# Sequence changes in a minibinder designed against a bacterial PIN domain-containing protein

The target was a PIN domain-containing protein from bacteria.

Target sequence: MTCTFLDSGVLIAAARGEGAIAQRALAILRDPNRDFASSIFLKLEVLPKAIYNSRNSEVRFYKAYFDAVSYWAENIDQIIQNAYREVSESGLGAMDALHVAAAVLVGAEEFITNEKLEKSIHRTESIPVISIRYVWQYFSRNATVDTGSLRSSTATA

Starting minibinder sequence: MIKKLKKIIKKFKKQLKELINSNPKSREEFEKKLRPIARELKRDLQELLKEYEESGKNDKEVYEEFDELMEEMQEDFVKDYEDQIKKFQ

Predicted complex (target, then binder):
């Protein structure tokens, strides 16, 4: 079992999108060898705005995800303190720093993002960062992900 | 940046081809040997992007071509990976 922390872009891609990125996000979420970790900051980032905008299917998706999370980073003061360090040392954006700090605090083994390599999230040295944009990066580390699902949209009936 | 990107892609494809031609005995052995090749690719791409950013250039067309070449490389990778995995079935 791998303890995995997702950023909001992965959840949003799974909830909203079609095409290769959405299918890669869904493949991560369906991986039976992964347990997911999260924090209230990620929930705050995605769920209230979906509610405000009446995106009912997204709301159901996010609620289902958060109900299935196995590990919650709950020490808010420590998360914020560690996020200051992440910004100071690696130049992350504030929300990314909170997510990375939460991931490290809860003992996540990997942090999965939808960000391109030039984005600041990849600067952190506190946790391995994997981007679903680059199939060669995570399929080599993810023994259960079929590359066929990575290349093609999930076949629908 | 694009010229260097093409060299990085060529190196990765060569390394992958050499690994495949070594006839790894199992999916586990293949993926174990692939992992350091993938890590090197990530480092090379991050260094290239850092160099481009530090040059002060921000040409949208260059980033678009970068993305196109990366997608093409990923399609080629997936094909080669799947063909290799089939050998273990």
């Amino acid at each position: 079992m791998t303890c995995t922390f997702l950023d909001s872009g992965v959840l949003i891609a799974a909830a909203r999108g079609e095409g290769a990125i959405a299918q890669r996000a869904l493949a991560i979420l369906r991986d039976p060898n992964r347990d997911f970790a999260s924090s209230i900051f990620l929930k705050l980032e995605v769920l209230p705005k979906a509610i405000y905008n009446s995106r009912n299917s997204e709301v159901r998706f996010y609620k289902a995800y958060f109900d299935a999370v196995s590990y919650w980073a709950e020490n808010i003061d420590q998360i914020i303190q560690n996020a200051y360090r992440e910004v100071s040392e690696s130049g992350l954006g504030a929300m990314d720093a909170l997510h990375v700090a939460a991931a490290v605090l809860v003992g996540a083994e990997e942090f999965i993002t939808n960000e391109k390599l030039e984005k600041s999230i990849h600067r952190t040295e506190s946790i391995p960062v994997i981007s679903i944009r680059y199939v060669w990066q995570y399929f080599s580390r993810n023994a259960t992900v079929d590359t066929g699902s990575l290349r093609s949209s999930t076949a629908t009936a | 940046m694009i010229k260097k990107l093409k060299k990085i892609i060529k190196k990765f494809k060569k390394q992958l081809k050499e690994l495949i031609n070594s006839n790894p005995k199992s999916r586990e052995e293949f993926e174990k040997k692939l992992r350091p090749i993938a890590r090197e690719l990530k480092r090379d791409l991050q260094e290239l992007l850092k160099e481009y950013e530090e040059s002060g250039k921000n040409d949208k067309e260059v980033y678009e071509e970068f993305d196109e070449l990366m997608e093409e490389m990923q399609e080629d990778f997936v094909k080669d990976y799947e063909d290799q995995i089939k050998k273990f079935q």

All structures and outcomes described here were computed, and none was tested by experiment.

(1) The first variant combined Q74I and E82K in binder helix 3. Q74 had hydrogen-bonded to the target backbone at R133 and V135 and packed against Y134 and V135, while E82 had bonded to the backbone of target G148, near the like-charged D146. According to the structural model, the pair greatly decreased binding, and it was discarded. The variant could not be placed reliably on the target. Isoleucine cannot form side-chain hydrogen bonds, a plausible cause, although E82K may have contributed.

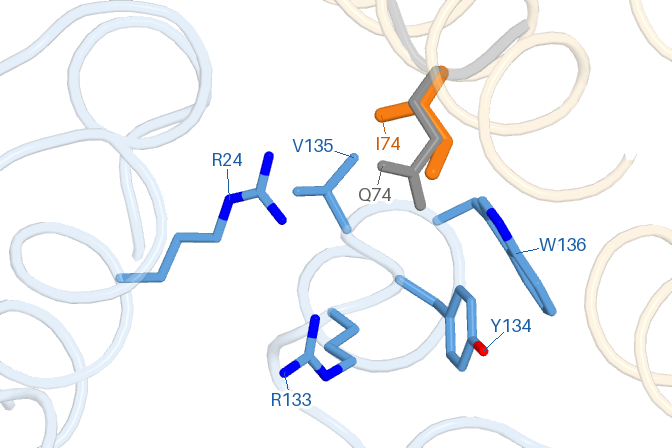
Q74I, overlaid on the earlier pose, with the old side chain in gray, the new one in orange and target R24, R133, Y134, V135 and W136 in blue. Dashes in these pictures mark polar contacts in a single prediction; the description keeps to bonds found in a majority of the models.

(2) L41N and Y63P replaced residues that had rested against target W136 and E118, respectively. Against the working design, still the starting sequence, this variant lost heavily on predicted affinity. N41 hydrogen-bonded to W136 and P63 made no lasting contact. Binder F12 gained contact with W136 while binder K42 and L45 lost it. A polar group in a nonpolar patch and a proline in helix 3 were both likely liabilities.

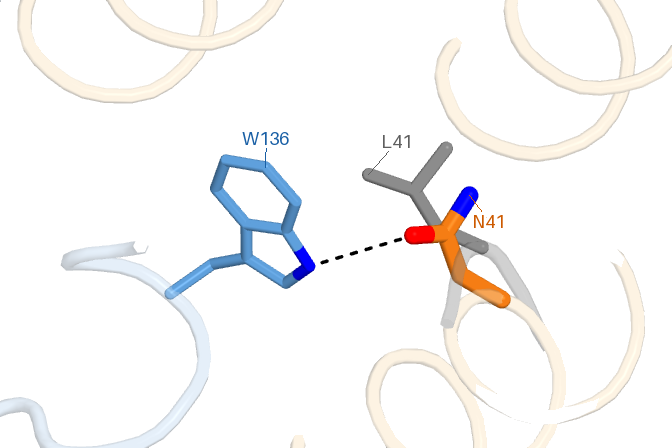
L41N beside target W136.

(3) F12L altered a helix 1 residue that had grazed target W136, and E71K a helix 3 residue without a regular target partner. Predicted binding was down relative to the working design. L12 had no persistent contact, and K71 only brushed target T154. These marginal contacts explained little, though the smaller leucine may have loosened the binder's own packing.

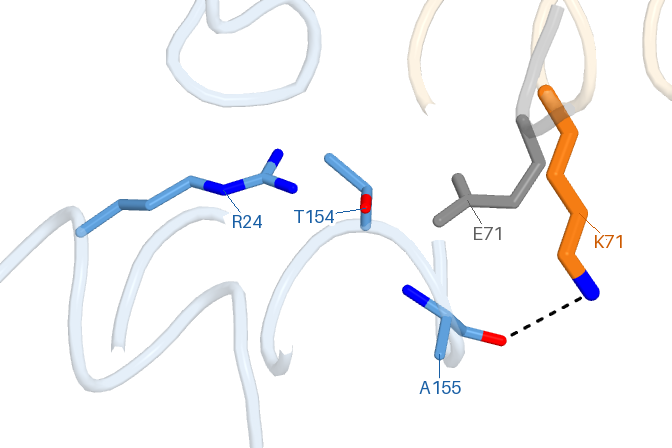
E71K with target R24, T154 and A155.

(4) E47N and E53R were made together in helix 2, where E47 had not engaged the target consistently and E53 had just reached target R123. Carrying both, the modelled complex appeared far more stable, and this variant became the working design. N47 remained unengaged, while R53 lay against R123 despite their like charges, as arginines can when their flat ends stack. The pose shifted: binder A38 met target F139 and S140, and binder R27 met target T147, while binder K42 left target L117 and Q74 lost its bond to target R133. The new seating may have produced the gain, but neither change was tested alone.

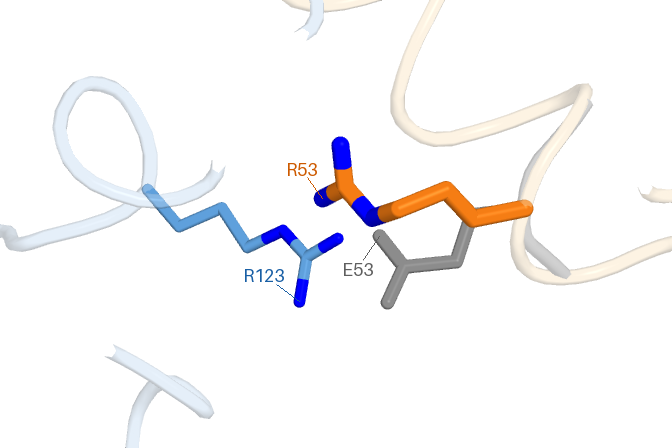
E53R beside target R123, with the old binder overlaid on the new pose.

(5) L41F enlarged the helix 2 residue lying against target W136. In the model, it left binding essentially unaffected, and it was not retained. F41 kept the W136 contact, and binder K42 gained one with target S140. The position apparently had room for either an aliphatic or an aromatic side chain.

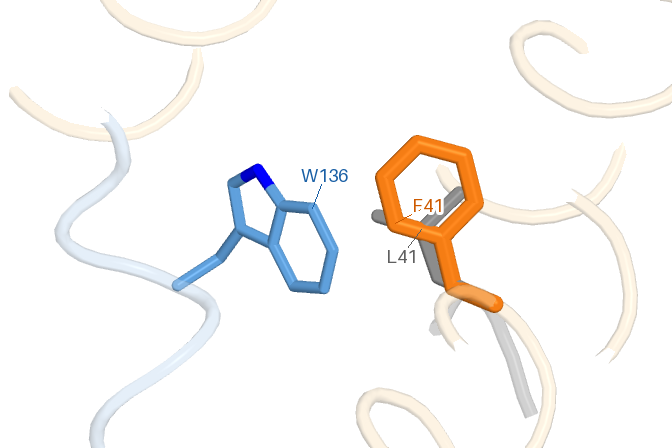
L41F beside target W136.

(6) L34G removed a helix 2 side chain that had packed against target F139. The variant lost to the working design on predicted affinity. G34 scarcely reached F139, and although binder F30 now met that ring, binder E31 left it, and binder A38 and R39 lost interactions with target S140. Glycine probably cost both nonpolar surface and helix stability.

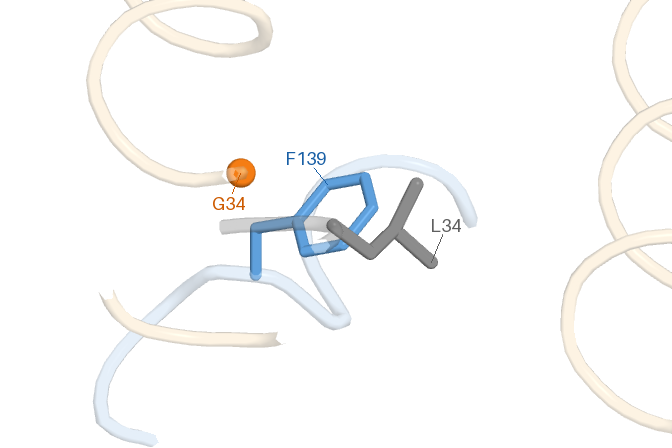
L34G beside target F139.

(7) D67L replaced a helix 3 aspartate that had formed a salt bridge with target K116 while lying near the like-charged target E118. Computed binding was down compared with the working design. L67 touched both residues, and binder L45 lost contact with target L117. The salt bridge was presumably worth more than any relief from repulsion.

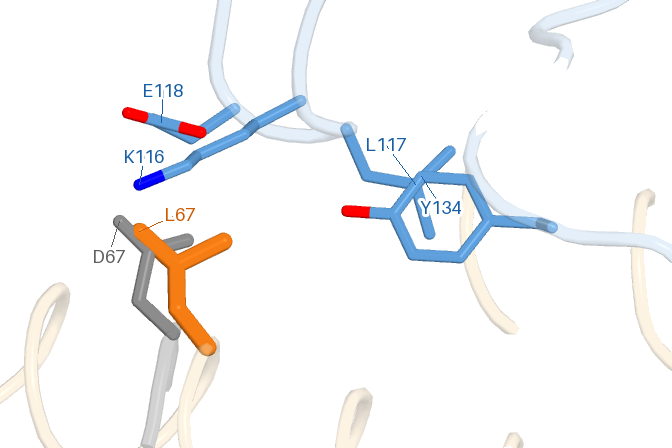
D67L with target K116, L117, E118 and Y134.

(8) E31T shortened a helix 2 residue that had contacted target F139 and T147. With this change, the predicted complex appeared about as stable as that of the working design, which was kept. In a shifted pose, T31 lay against target S140 and A143, binder L34 and R35 engaged S140, and binder A38 left both F139 and S140. The new contacts seemed to offset those lost.

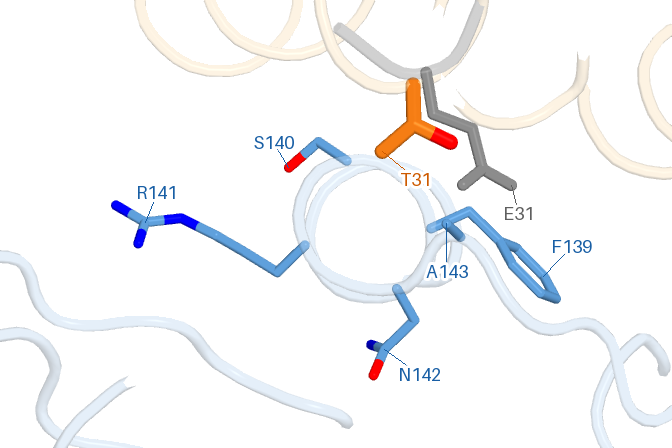
E31T with target F139 through A143, with the old binder overlaid on the new pose.

(9) E31L placed leucine at the same site, where glutamate had touched target F139 and T147. According to the model, this sharply decreased binding. L31 only skimmed target F139, S140, N142 and A143. Binder L34 and A38 both lost F139, although A38 gained target W136. Unlike threonine, leucine cost the L34 contact without settling firmly itself, which may explain the difference.

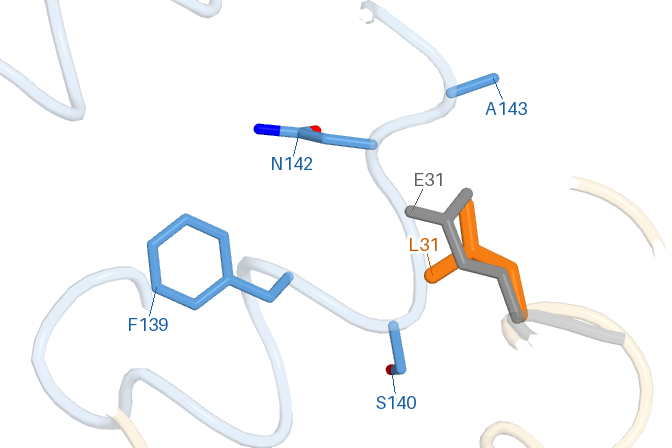
E31L with target F139, S140, N142 and A143, with the old binder overlaid on the new pose.

(10) L34P replaced the leucine on target F139 with proline. Against the working design, the variant lost by a wide margin on predicted affinity. P34 still contacted F139, but binder E31 lost that ring and binder R39 lost target S140, even as binder E82 formed a salt bridge with target R151. Proline lacks the backbone hydrogen-bond donor that a helix needs, and it probably distorted helix 2.

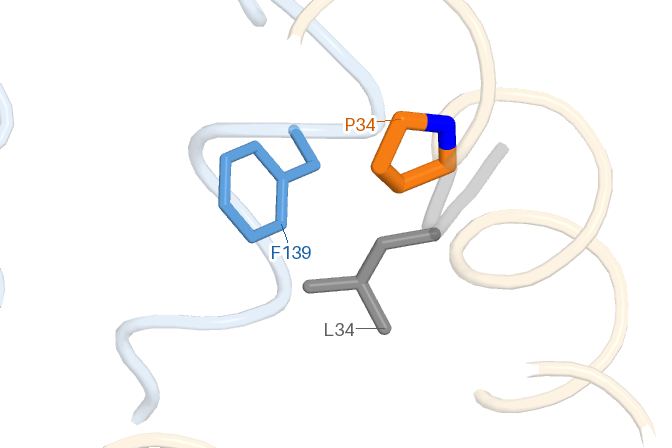
L34P beside target F139.

(11) E75D shortened a helix 3 residue that had lightly touched target A157. Predicted binding was roughly flat, and the change was not carried forward. D75 had no lasting target contact, and binder R27 came away from target T147, suggesting that neither peripheral contact mattered much.

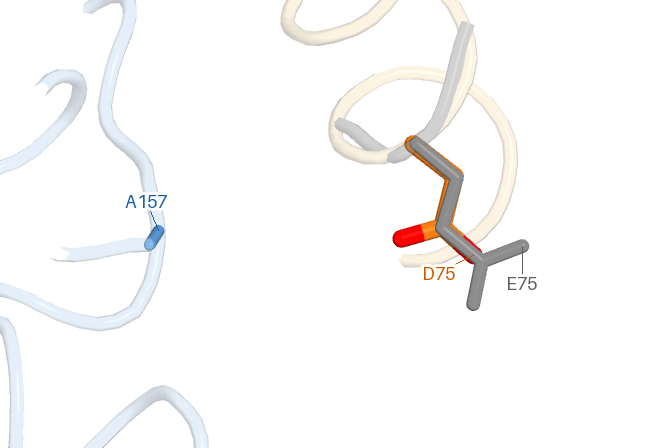
E75D with target A157.

(12) R27E and R53E reversed two charges in helix 2. R27 had packed against target T147 and bonded to its backbone, near target R151, and R53 had lain against target R123. Carrying both changes, the modelled complex appeared less stable than that of the working design. E27 merely grazed target R141, as E53 did R123. The pose shifted, with binder A38 leaving target F139 and S140 and binder K42 returning to target L117. This partial reversal of variant 4 suggested a role for R53, though R27E could not be excluded.

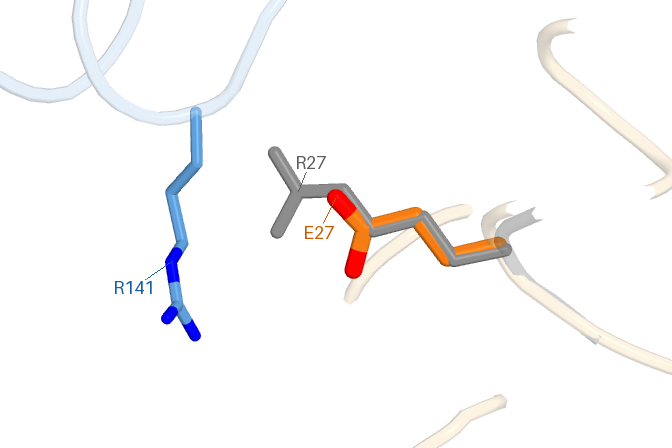
R27E with target R141, with the old binder overlaid on the new pose.

(13) M70I and V78I were combined in helix 3. M70 had spanned target L117, Y134 and W136, and V78 had touched target V135 and T154. The model indicated that the pair decreased binding. I70 retained only Y134, and I78 only V135. Branched isoleucine probably lacked the reach of the flexible methionine, but the two effects were not separated.

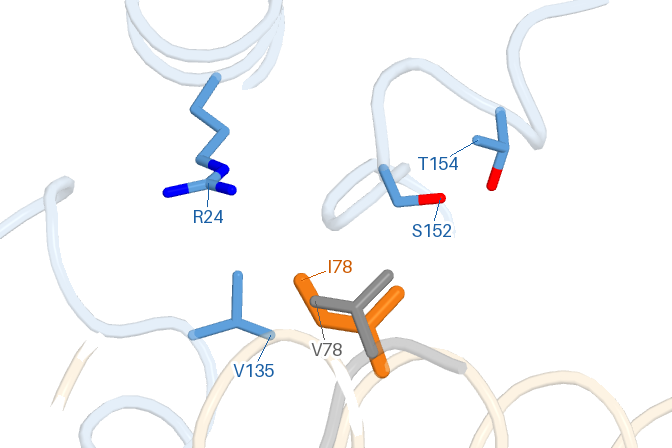
V78I with target R24, V135, S152 and T154.

(14) R39H and L49P were combined in helix 2. R39 had rested on target S140 and bonded to its backbone, and L49 had covered target L117 and E118. The variant fell far behind the working design on predicted affinity. H39 hardly reached S140, and P49 kept only E118. A helical proline and reduced cover of L117 were likely causes, with an unknown share due to R39H.

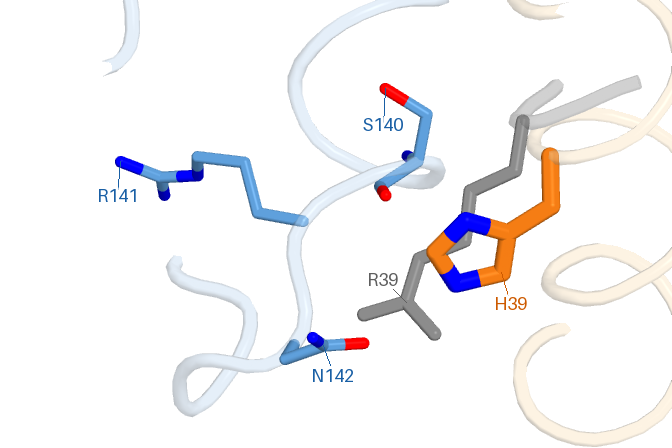
R39H with target S140, R141 and N142.

(15) R53L and E75S replaced the arginine lying against target R123 and the glutamate that had brushed target A157. Predicted binding was down against the working design. Neither new residue held a target contact, and the pose shifted, with much the same exchange of contacts as in variant 12. Since position 75 had tolerated aspartate, losing R53 was the likelier cause, although serine also removed a charge.

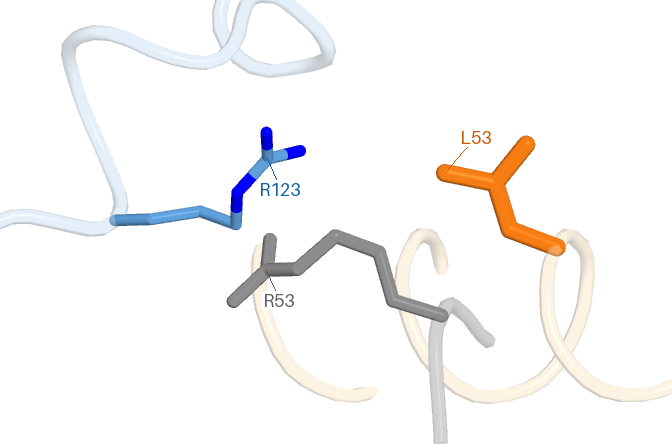
R53L with target R123.

(16) Q74N shortened the helix 3 amide that, in the working design, had packed against target Y134 and V135 and bonded to the V135 backbone. Carrying it, the predicted complex appeared more stable, and the change was adopted. N74 bonded to the target backbone at both R133 and V135 and still touched Y134. Binder R35 gained target F139 and binder K42 gained target S140, while binder R39 lost its bond to the S140 backbone. The R133 bond had also appeared in variants predicted to be weaker, so the benefit may have come from how the shorter amide fitted this pose.

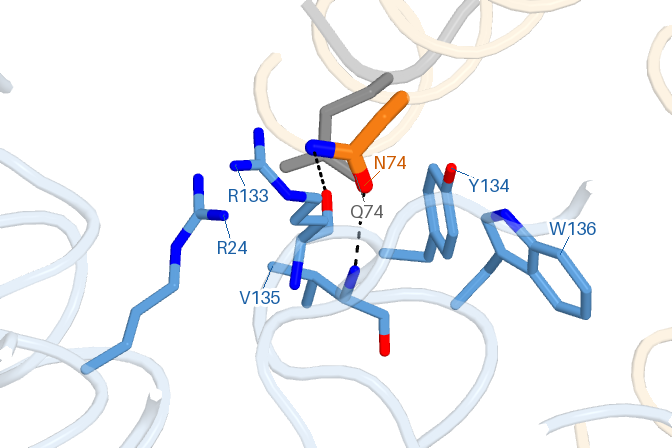
Q74N with target R24, R133, Y134, V135 and W136.

The best design overall was variant 16, which carried E47N, E53R and Q74N. It was predicted to bind far better than the starting design, and its interface was modelled with confidence.

Final sequence: MIKKLKKIIKKFKKQLKELINSNPKSREEFEKKLRPIARELKRDLQNLLKEYRESGKNDKEVYEEFDELMEEMNEDFVKDYEDQIKKFQ

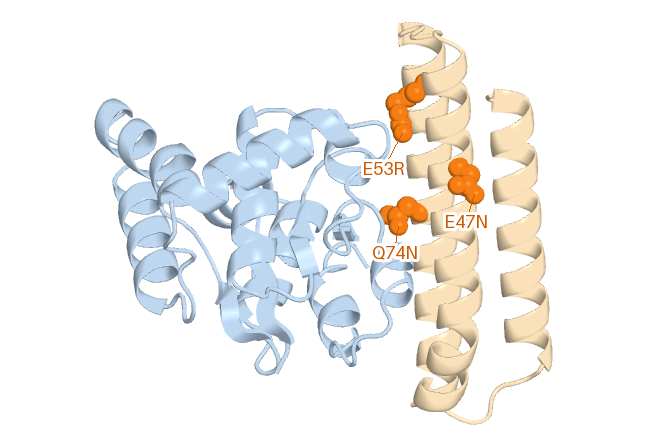
The final complex, with the target in pale blue, the binder in pale orange and the side chains changed by E47N, E53R and Q74N as orange spheres.

Taken together, the predictions favored a binder whose helices 2 and 3 covered the target's nonpolar side chains. Binder L41, L45, M70, M73 and F77 surrounded target W136; binder L34, A38, F77 and Y81 met target F139; and binder L45, L49, F66 and M70 met target L117. Leucine was preferred to glycine or proline at position 34, leucine or phenylalanine served at 41, and paired changes pointed toward keeping methionine at 70.

Around this core, the predictions favored a short amide at binder position 74 to bond with the target backbone, an acid at 67 facing target K116, and glutamate or threonine at 31. Arginine at 53, against target R123, was probably also favored, although it was only ever changed alongside another residue. The predictions argued against leucine at the polar positions 31 and 67 and against proline in the interface helices, since every variant containing one fared far worse.